Fitting a nanobody to a GNAT family acetyltransferase

A glutamate stands out among the small alanines on one helix of this target, a GNAT family acetyltransferase from Alphaproteobacteria. That helix, some nearby loops and strands, and a second helical stretch make up the site approached by our binder, a nanobody of 124 residues. All structures and binding outcomes here are computed by a structure prediction model, not measured.

The target sequence is: MPEVMVLPELTATPIAGSDPALAEALAAAHLPTEDLADPGRYFFVFSDASGAICGFGGYELPGGHALIRSMVVPETARGRGLGSAILAALLDKVTAAGAREAWLFTKHAAPFFSHRGFRARARYEVPPPVLATKQASSVCPITAVVMSRPLPV

The starting nanobody is: QVQLVESGGGLVQAGDSLTLSCAASGRTSGTYTMGWFRQHPGKEREFVASIRWTADKTYYADSVKGRFTISRDDVKNMVYLQMNSLKPEDTAVYYCAAQRLVPLRGGFDFIYYWGQGTQVTVSS

Modelled complex:
Amino acid sequence: MPEVMVLPELTATPIAGSDPALAEALAAAHLPTEDLADPGRYFFVFSDASGAICGFGGYELPGGHALIRSMVVPETARGRGLGSAILAALLDKVTAAGAREAWLFTKHAAPFFSHRGFRARARYEVPPPVLATKQASSVCPITAVVMSRPLPV
Amino acid sequence: QVQLVESGGGLVQAGDSLTLSCAASGRTSGTYTMGWFRQHPGKEREFVASIRWTADKTYYADSVKGRFTISRDDVKNMVYLQMNSLKPEDTAVYYCAAQRLVPLRGGFDFIYYWGQGTQVTVSS
Repeated sequence: MPEVMVLPELTATPIAGSDPALAEALAAAHLPTEDLADPGRYFFVFSDASGAICGFGGYELPGGHALIRSMVVPETARGRGLGSAILAALLDKVTAAGAREAWLFTKHAAPFFSHRGFRARARYEVPPPVLATKQASSVCPITAVVMSRPLPV
Repeated sequence: QVQLVESGGGLVQAGDSLTLSCAASGRTSGTYTMGWFRQHPGKEREFVASIRWTADKTYYADSVKGRFTISRDDVKNMVYLQMNSLKPEDTAVYYCAAQRLVPLRGGFDFIYYWGQGTQVTVSS
């Protein structure tokens, strides 16, 4: 283990789905923006100690299951552990909200999530409330992978 | 492009107060954090204070906490830095900065825009 590897310390600040920075970042990353204002969505901006915005992420709790969504980081931040730090923070939040498993849909980041305890799941394994979400209906079933991981109790 | 113009720098005595102002003009859409950095002679710029435009969240470097206060005026597109209990080690060029989101192919970056800088000199 490299002793000099330090994950960034980030502060998560709740934001409304109507936050213009969130919508702009998601659109630039080609992620869904149609349901940001719907109830039951929880979004956060992640910042460093200087208040510089480092990324965004969010979740839903369909039927009490956690659905991680809308994770984005800037291109120049790749390889700095920001995605891992944001995911860890979101997993802590949904665990605190009582979820026992986290779900997500991804087209291109399956290796990233596999490295962080997620595994691909067949469609019949997905809880019906998660399948009924706008996130689930906004992905192509052929090209998107659904993944899950357990959460501590 | 966003343009940032600082004012309010000068020569003061240790223990004095000074207020820096930053006027933002031009294309200000897409600006989400504004703040102040400073550069001591021969050193890299260091963070001083910032404010989140949409959430009224403020951030301070440890070296200035309790002495400096950042604020903003949304109507005038101004950001202010109130500097109290100034010390000789606060001597630096102070730069206003804005963090803007810039779309890229398949993603985005945050780009910092900088003002020209204003000198603050604190004599013993």

Residues are numbered sequentially along each chain, not by an antibody scheme. The glutamate is the target's E24, and the binder's CDR1 and CDR3 loops both reach its helix. CDR3 also extends to the target's V72 to T76, while CDR2 and part of the framework lie along the target's S47 to I53. Every change is made in the binder, and each mutant is built on, and compared with, the best design so far.

1. The binder's S29, in CDR1, makes no lasting contact with the target. Does S29->D give a stronger binder, a weaker binder or no change? The prediction is a stronger binder, and D29 is carried forward. The aspartate makes no lasting contact either. It adds a negative charge to the loop, but nothing at the interface explains the gain.

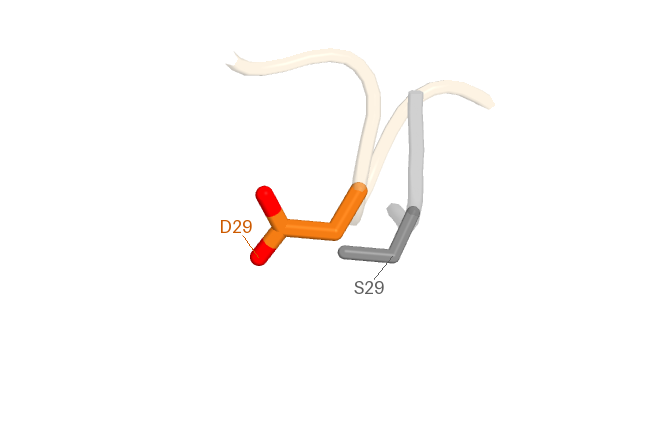
S29->D is shown with no target residue near enough to draw; in the close-ups, the old side chain is gray, the new one orange and the target's residues blue. The close-ups each come from a single predicted structure, whose polar contacts are dashed; the text goes by what most predictions agree on, which may be fewer bonds.

2. In CDR3, the binder's L101 rests against the target's E24 and A25. Is L101->Y harmful or helpful to the complex? It is predicted to be very harmful, so leucine stays. The model cannot place this mutant on the target with confidence, which leaves no new contacts to read. A long, rigid ring ending in a hydroxyl may be a poor match for the helix surface that leucine covers.

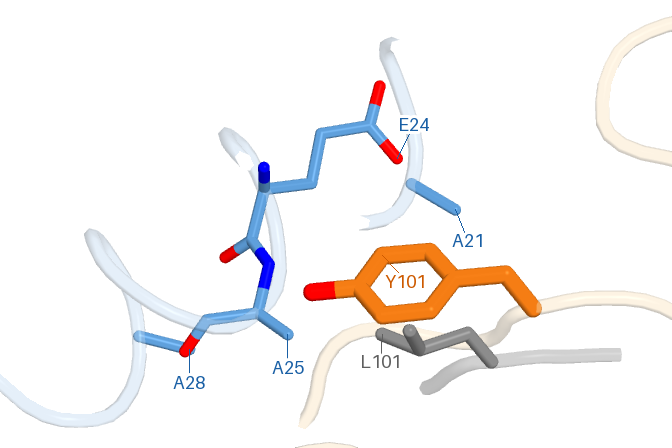
L101->Y is shown with the target's A21, E24, A25 and A28.

3. The binder's G107, also in CDR3, forms a backbone-to-backbone hydrogen bond with the target's A28. What does G107->T do to binding? Predicted binding becomes weaker, and glycine stays. The threonine touches the target's E75, but the bond to A28 is gone. Elsewhere, the binder's Y32 and T54 leave the target's P20, and Y32 and T33 pick up the target's I53 and G51. Glycine allows backbone shapes that a branched residue resists, and the loop probably needs that freedom to meet the helix.

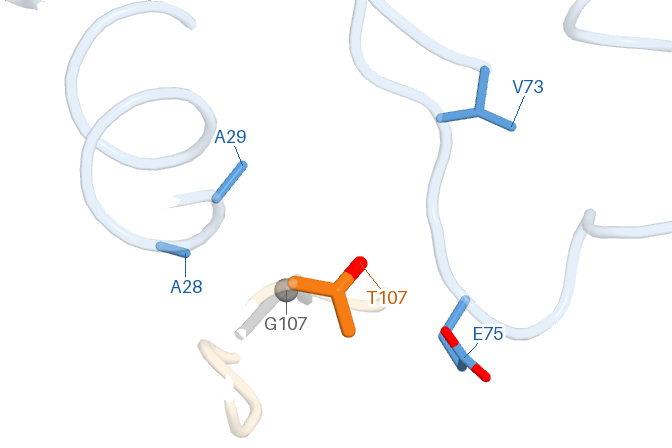
G107->T is shown with the target's A28, A29, V73 and E75.

4. Next in CDR3, the binder's F108 nestles among the target's A25, A28, V72, V73 and P74, and its backbone bonds to that of E75. Is F108->Y a gain, a loss or neutral? It is a large predicted loss, and the change is dropped. The tyrosine keeps the E75 bond, trades the target's A25 for A29 and adds a hydrogen bond to the backbone of V73. However, the binder's G107 loses its bond to the target's A28, and Y32 and T54 come away from the target's P20. This nonpolar pocket seems to accept the hydroxyl only by shifting the binder, at a cost the new bond does not repay.

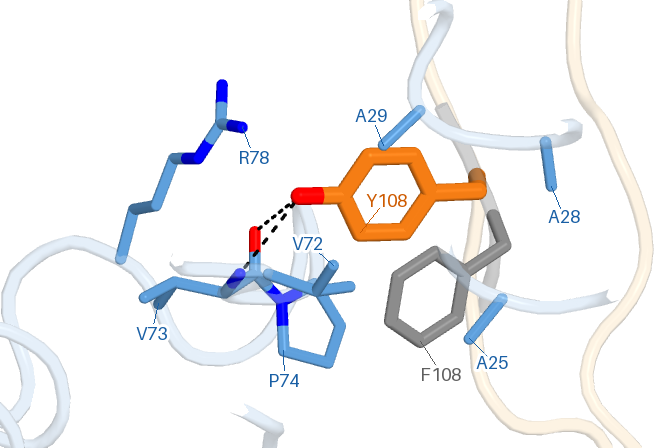
F108->Y is shown with the target's A25, A28, A29, V72, V73, P74 and R78.

5. Return to the binder's L101, lying on the target's E24 and A25. How would L101->F change the interaction? The model expects it to weaken, so the best design so far keeps leucine. The phenylalanine touches the same target residues, while the binder's T54 loses the target's P20, and F110 and Y112 reach the target's F56 and A52. The setback is smaller than with tyrosine, which suggests that the hydroxyl was part of that problem, though even a plain ring seems to fit less well than leucine.

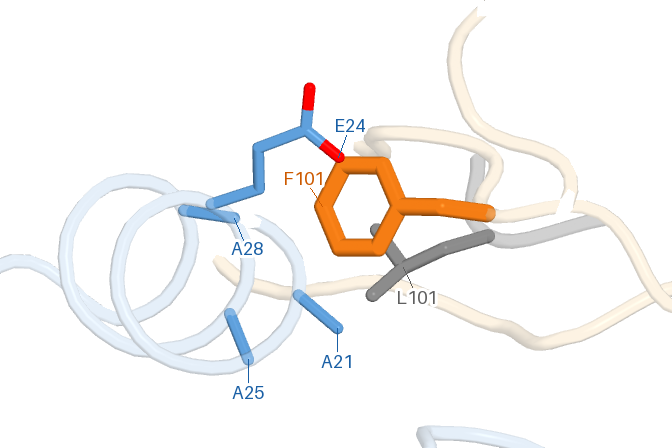
L101->F is shown with the target's A21, E24, A25 and A28.

6. Isoleucine has the same atoms as the leucine that covers the target's E24 and A25. Does L101->I make the binder stronger, weaker or no different? It is predicted to be much weaker, and is set aside. The isoleucine touches the target's A21 and E24 but misses A25. Farther along, the binder's D109 no longer leans on the target's E75, although F110 gains the target's C54. Isoleucine branches closer to the backbone than leucine does, so, taken with the aromatic mutants, this points to a position that is particular about shape.

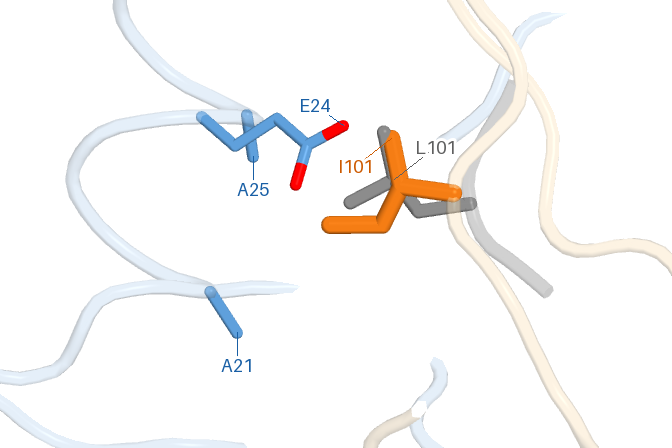
L101->I is shown with the target's A21, E24 and A25.

7. In CDR1, the binder's Y32 lies against the target's P20 and A21 and hydrogen bonds to E24. Does Y32->F help or harm the complex? The computed effect is harmful, and tyrosine remains. Without the hydroxyl, the ring loses the E24 bond and the P20 contact, and sits between the target's A21 and I53. New contacts from the binder's T33 and F110 do not make up the difference. The hydroxyl probably anchors the ring by donating a hydrogen bond to the glutamate.

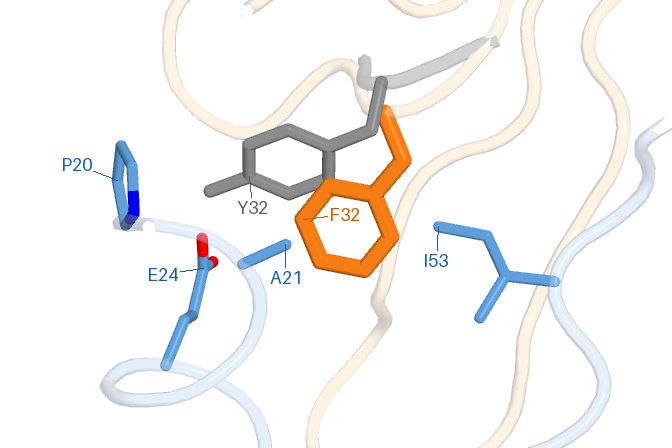
Y32->F is shown with the target's P20, A21, E24 and I53.

8. The binder's P103, in CDR3, only grazes the target's E24 and A28. What follows for binding from P103->H? It is predicted to weaken, so proline is kept. The histidine makes fuller contact with A28, but the binder's G107 loses its backbone bond to that same residue. The binder's Y32 and T54 also leave the target's P20, as new contacts form around the target's G51 to I53. Proline restricts the backbone, and its value here may lie in shaping CDR3.

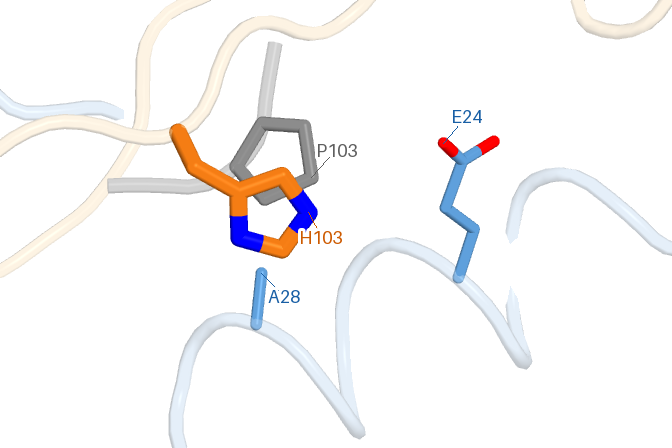
P103->H is shown with the target's E24 and A28.

9. The binder's S50, in CDR2, hydrogen bonds to the backbone of the target's own S50, and the binder's F108 fills the pocket between the target's A25 and P74. Do S50->L and F108->R together bring a gain, a loss or neither? They bring a large predicted loss, and neither is kept. No reliable bound arrangement emerges. Leucine lacks serine's hydroxyl, and arginine brings a charge to a nonpolar pocket. Either could be costly, and this mutant cannot separate them.

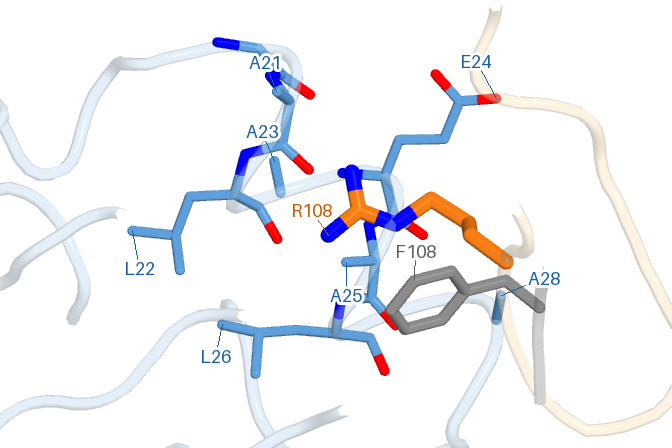
F108->R is laid onto the earlier design's pose, with the target's P20 to L26 and A28.

10. The binder's D109, in CDR3, sits against the target's E75 and T76, hydrogen bonding to the backbone of both and to the T76 side chain. How would D109->A affect the interaction? It would weaken it, according to the model, so aspartate stays. The alanine only brushes the target's P74 and T76, and contacts gained by the binder's Y32, T33 and F110 do not compensate. Backbone NH groups at the start of a helix are good partners for a carboxylate, which likely explains why aspartate suits this spot despite the target's acidic E75.

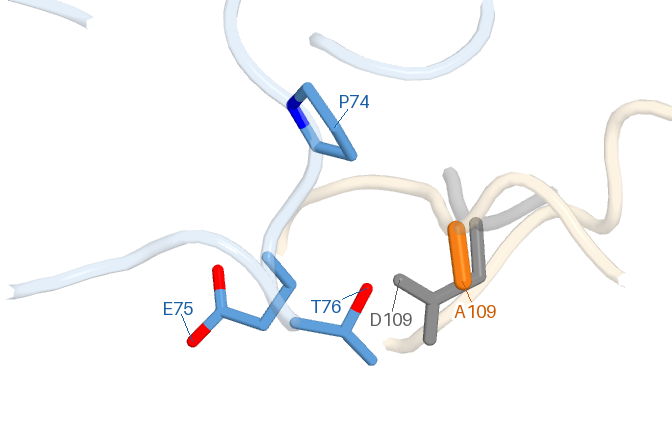
D109->A is shown with the target's P74, E75 and T76.

11. Near the end of CDR3, the binder's Y112 skims the target's A52. Does Y112->H yield a stronger binder, a weaker one or no change? The model predicts a stronger one, and this mutant becomes the best design so far. The smaller, more polar histidine has no consistent contact with the target, so the contacts leave this improvement unexplained.

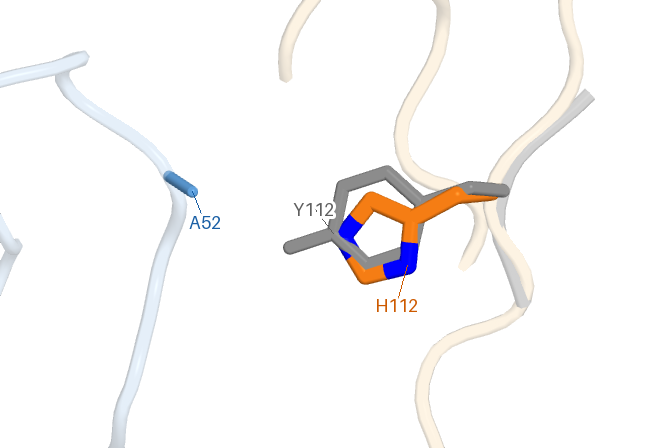
Y112->H is shown with the target's A52.

12. The binder's G30, in CDR1, lightly touches the target's E24, while H112 stays clear of the target. Is G30->R combined with H112->Y helpful or harmful? The pair is predicted to be harmful, and both changes are dropped. The arginine lies against E24, the tyrosine grazes the target's A52 and I53, and the binder's Y32 loses its hydrogen bond to E24. Arginine beside glutamate looks attractive, but it may displace an existing partner. With both changes made at once, that remains a guess.

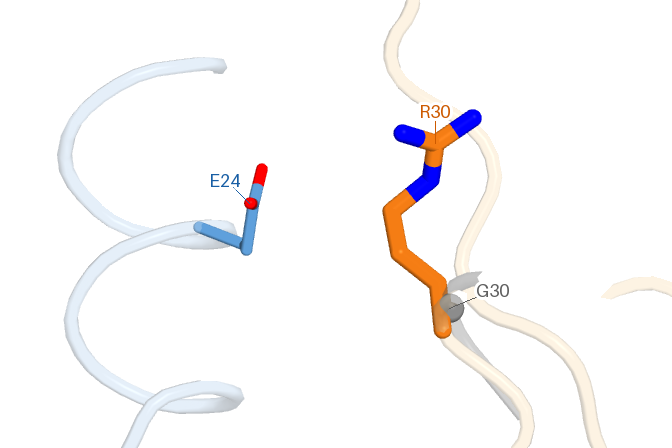
G30->R is shown with the target's E24.

13. The binder's T33, in CDR1, makes glancing contact with the target's G51 and I53, and its R52, in CDR2, leans on I53. What consequence do T33->V and R52->N have for binding? Predicted binding becomes stronger, and both are carried forward. The valine now sits against I53, while the shorter asparagine only brushes the target's V45 and I53. Valine resembles threonine with a methyl in place of the hydroxyl, so it may offer the isoleucine a better nonpolar partner as the arginine withdraws. Neither change is tested alone, so the credit belongs to the pair.

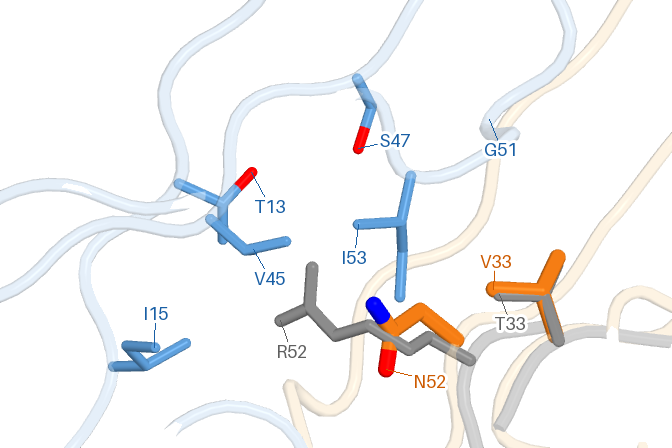
T33->V and R52->N are shown with the target's T13, I15, V45, S47, G51 and I53.

14. In this updated design, the binder's H112 still has no regular partner on the target. Is H112->Y alone a gain, a loss or neutral? It is neutral in the prediction, and histidine stays. The tyrosine again just reaches the target's A52 and I53. Histidine's earlier advantage does not reappear, so it may depend on the rest of the design. The result also casts suspicion on G30->R in mutant 12, although the backgrounds differ.

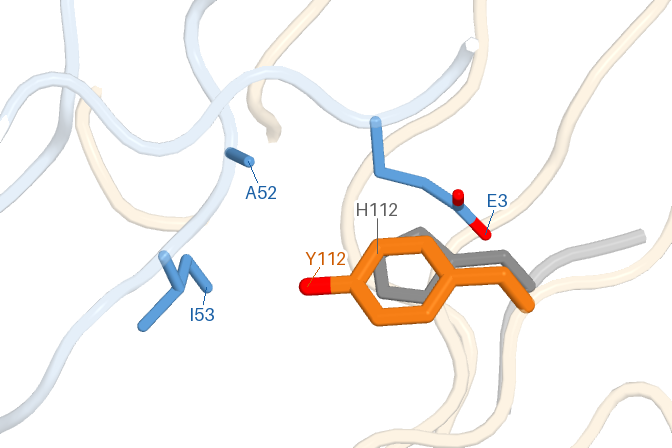
H112->Y is shown with the target's E3, A52 and I53.

15. At the base of CDR3, the binder's Q99 contacts the target's A52 and I53 and hydrogen bonds to the I53 backbone. How would Q99->Y alter the interaction? It is expected to weaken it greatly, and glutamine is retained. The tyrosine still touches I53, but loses both A52 and the hydrogen bond. A slim, flexible side chain ending in an amide can apparently reach this backbone in a way that a bulky ring cannot.

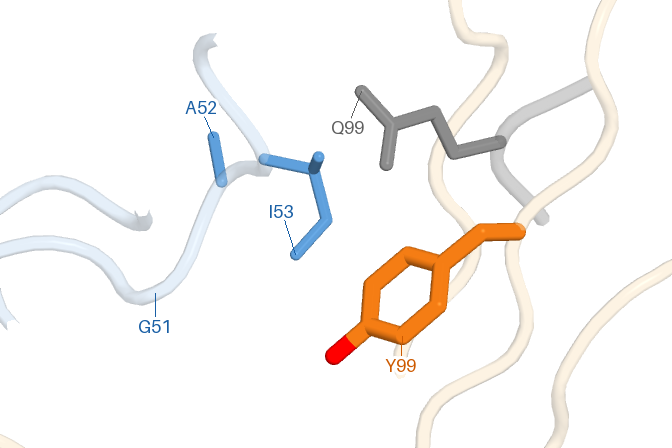
Q99->Y is shown with the target's G51, A52 and I53.

16. The binder's F108 now contacts the target's A25, V72, V73 and P74, with its backbone still bonded to E75. Does F108->L make a stronger binder, a weaker binder or no difference? The modelled binder is weaker, so phenylalanine stays. The leucine keeps the backbone bond and touches the target's A25, A28 and V72, but not V73 or P74. Next door, the binder's D109 loses its bonds to the backbone of the target's E75 and T76. Leucine is suitably nonpolar but probably underfills the pocket, unsettling its neighbor.

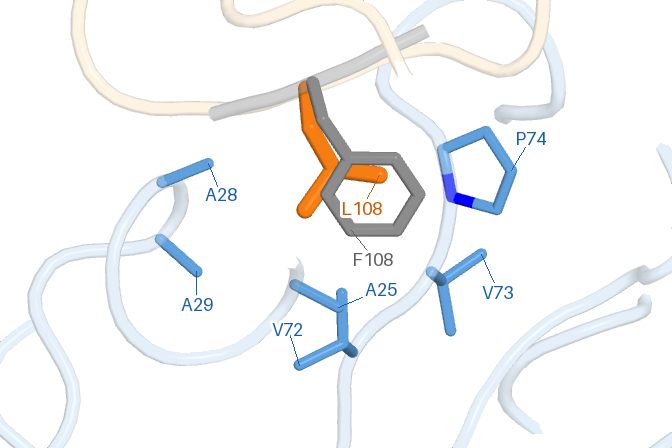
F108->L is shown with the target's A25, A28, A29, V72, V73 and P74.

17. The binder's V33 sits against the target's I53. Is V33->I, which adds a single carbon, harmful or helpful? It is harmful in the prediction, and valine remains. The new side chain loses I53 and only skims the target's G51 and A52. The extra bulk seems to spoil the fit, suggesting that there is little spare room here.

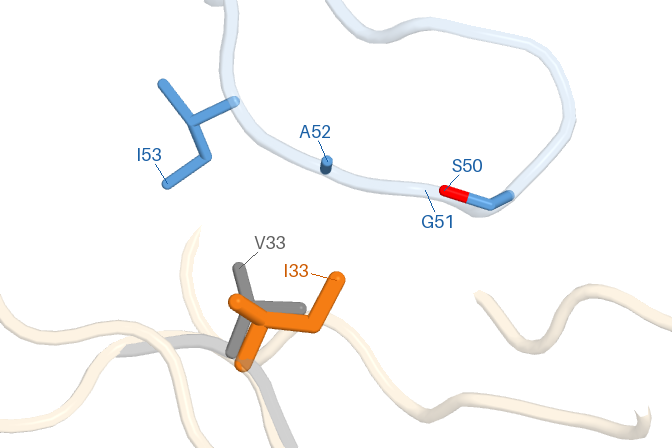
V33->I is shown with the target's S50, G51, A52 and I53.

18. The binder's D29 still makes no lasting contact with the target. What does reversing that change, D29->S, do to binding? Predicted binding is essentially unchanged, and aspartate stays. The serine has no steady partner either, though the binder's T54 gains contact with the target's I15 and A21. The benefit seen in mutant 1 is not evident in this background, so it makes a weak basis for a design rule.

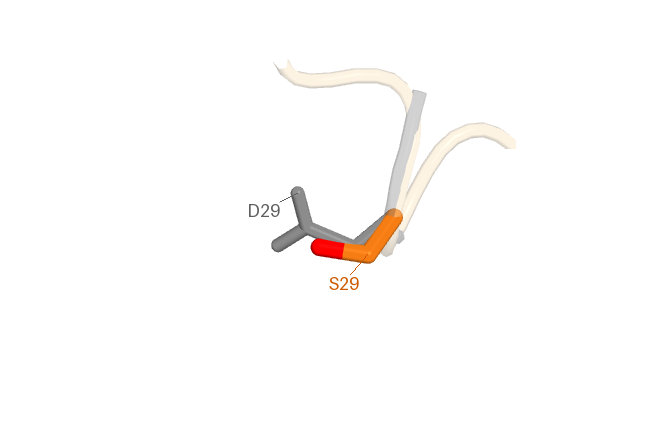
D29->S is shown, with no target residue close enough to draw.

The best design overall is mutant 13, which carries S29->D, T33->V, R52->N and Y112->H. It is predicted to bind far better than the starting nanobody, and the model is confident of its interface.

Its sequence is: QVQLVESGGGLVQAGDSLTLSCAASGRTDGTYVMGWFRQHPGKEREFVASINWTADKTYYADSVKGRFTISRDDVKNMVYLQMNSLKPEDTAVYYCAAQRLVPLRGGFDFIHYWGQGTQVTVSS

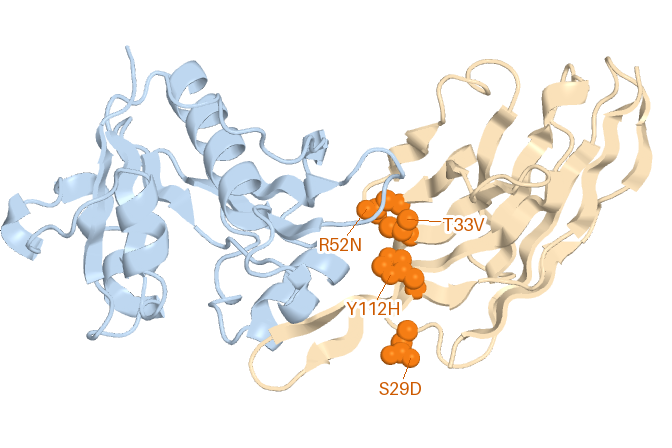
The whole final complex is shown with the target in pale blue, the binder in pale orange and the side chains that differ from the start as orange spheres.

What does this target want from a binder? The predictions favor a CDR3 with closely matched shapes: F108 in the nonpolar pocket formed by the target's A25 and V72 to P74, and L101 on the helix at E24 and A25. They favor keeping the binder's G107 and P103, which probably let the loop meet the backbone of the target's A28. They also favor well-placed polar groups, with the binder's Y32 bonding to the target's E24, Q99 to the backbone of I53, and D109 to E75 and T76. Beside the target's I53, they favor a compact valine at binder position 33, adopted together with asparagine at 52. The binder's F47, S50, T54, K57, Y59, L104 and F110 complete the modelled interface, but none is tested on its own.

The predictions argue against rings or early branching at binder position 101, a hydroxyl or a smaller side chain at 108, extra bulk at 33 or 99, and removing the hydrogen-bonding groups at 32 or 109. Positions 29 and 112 appear more forgiving. Across this site, the model seldom rewards a new contact that comes at the price of an established hydrogen bond.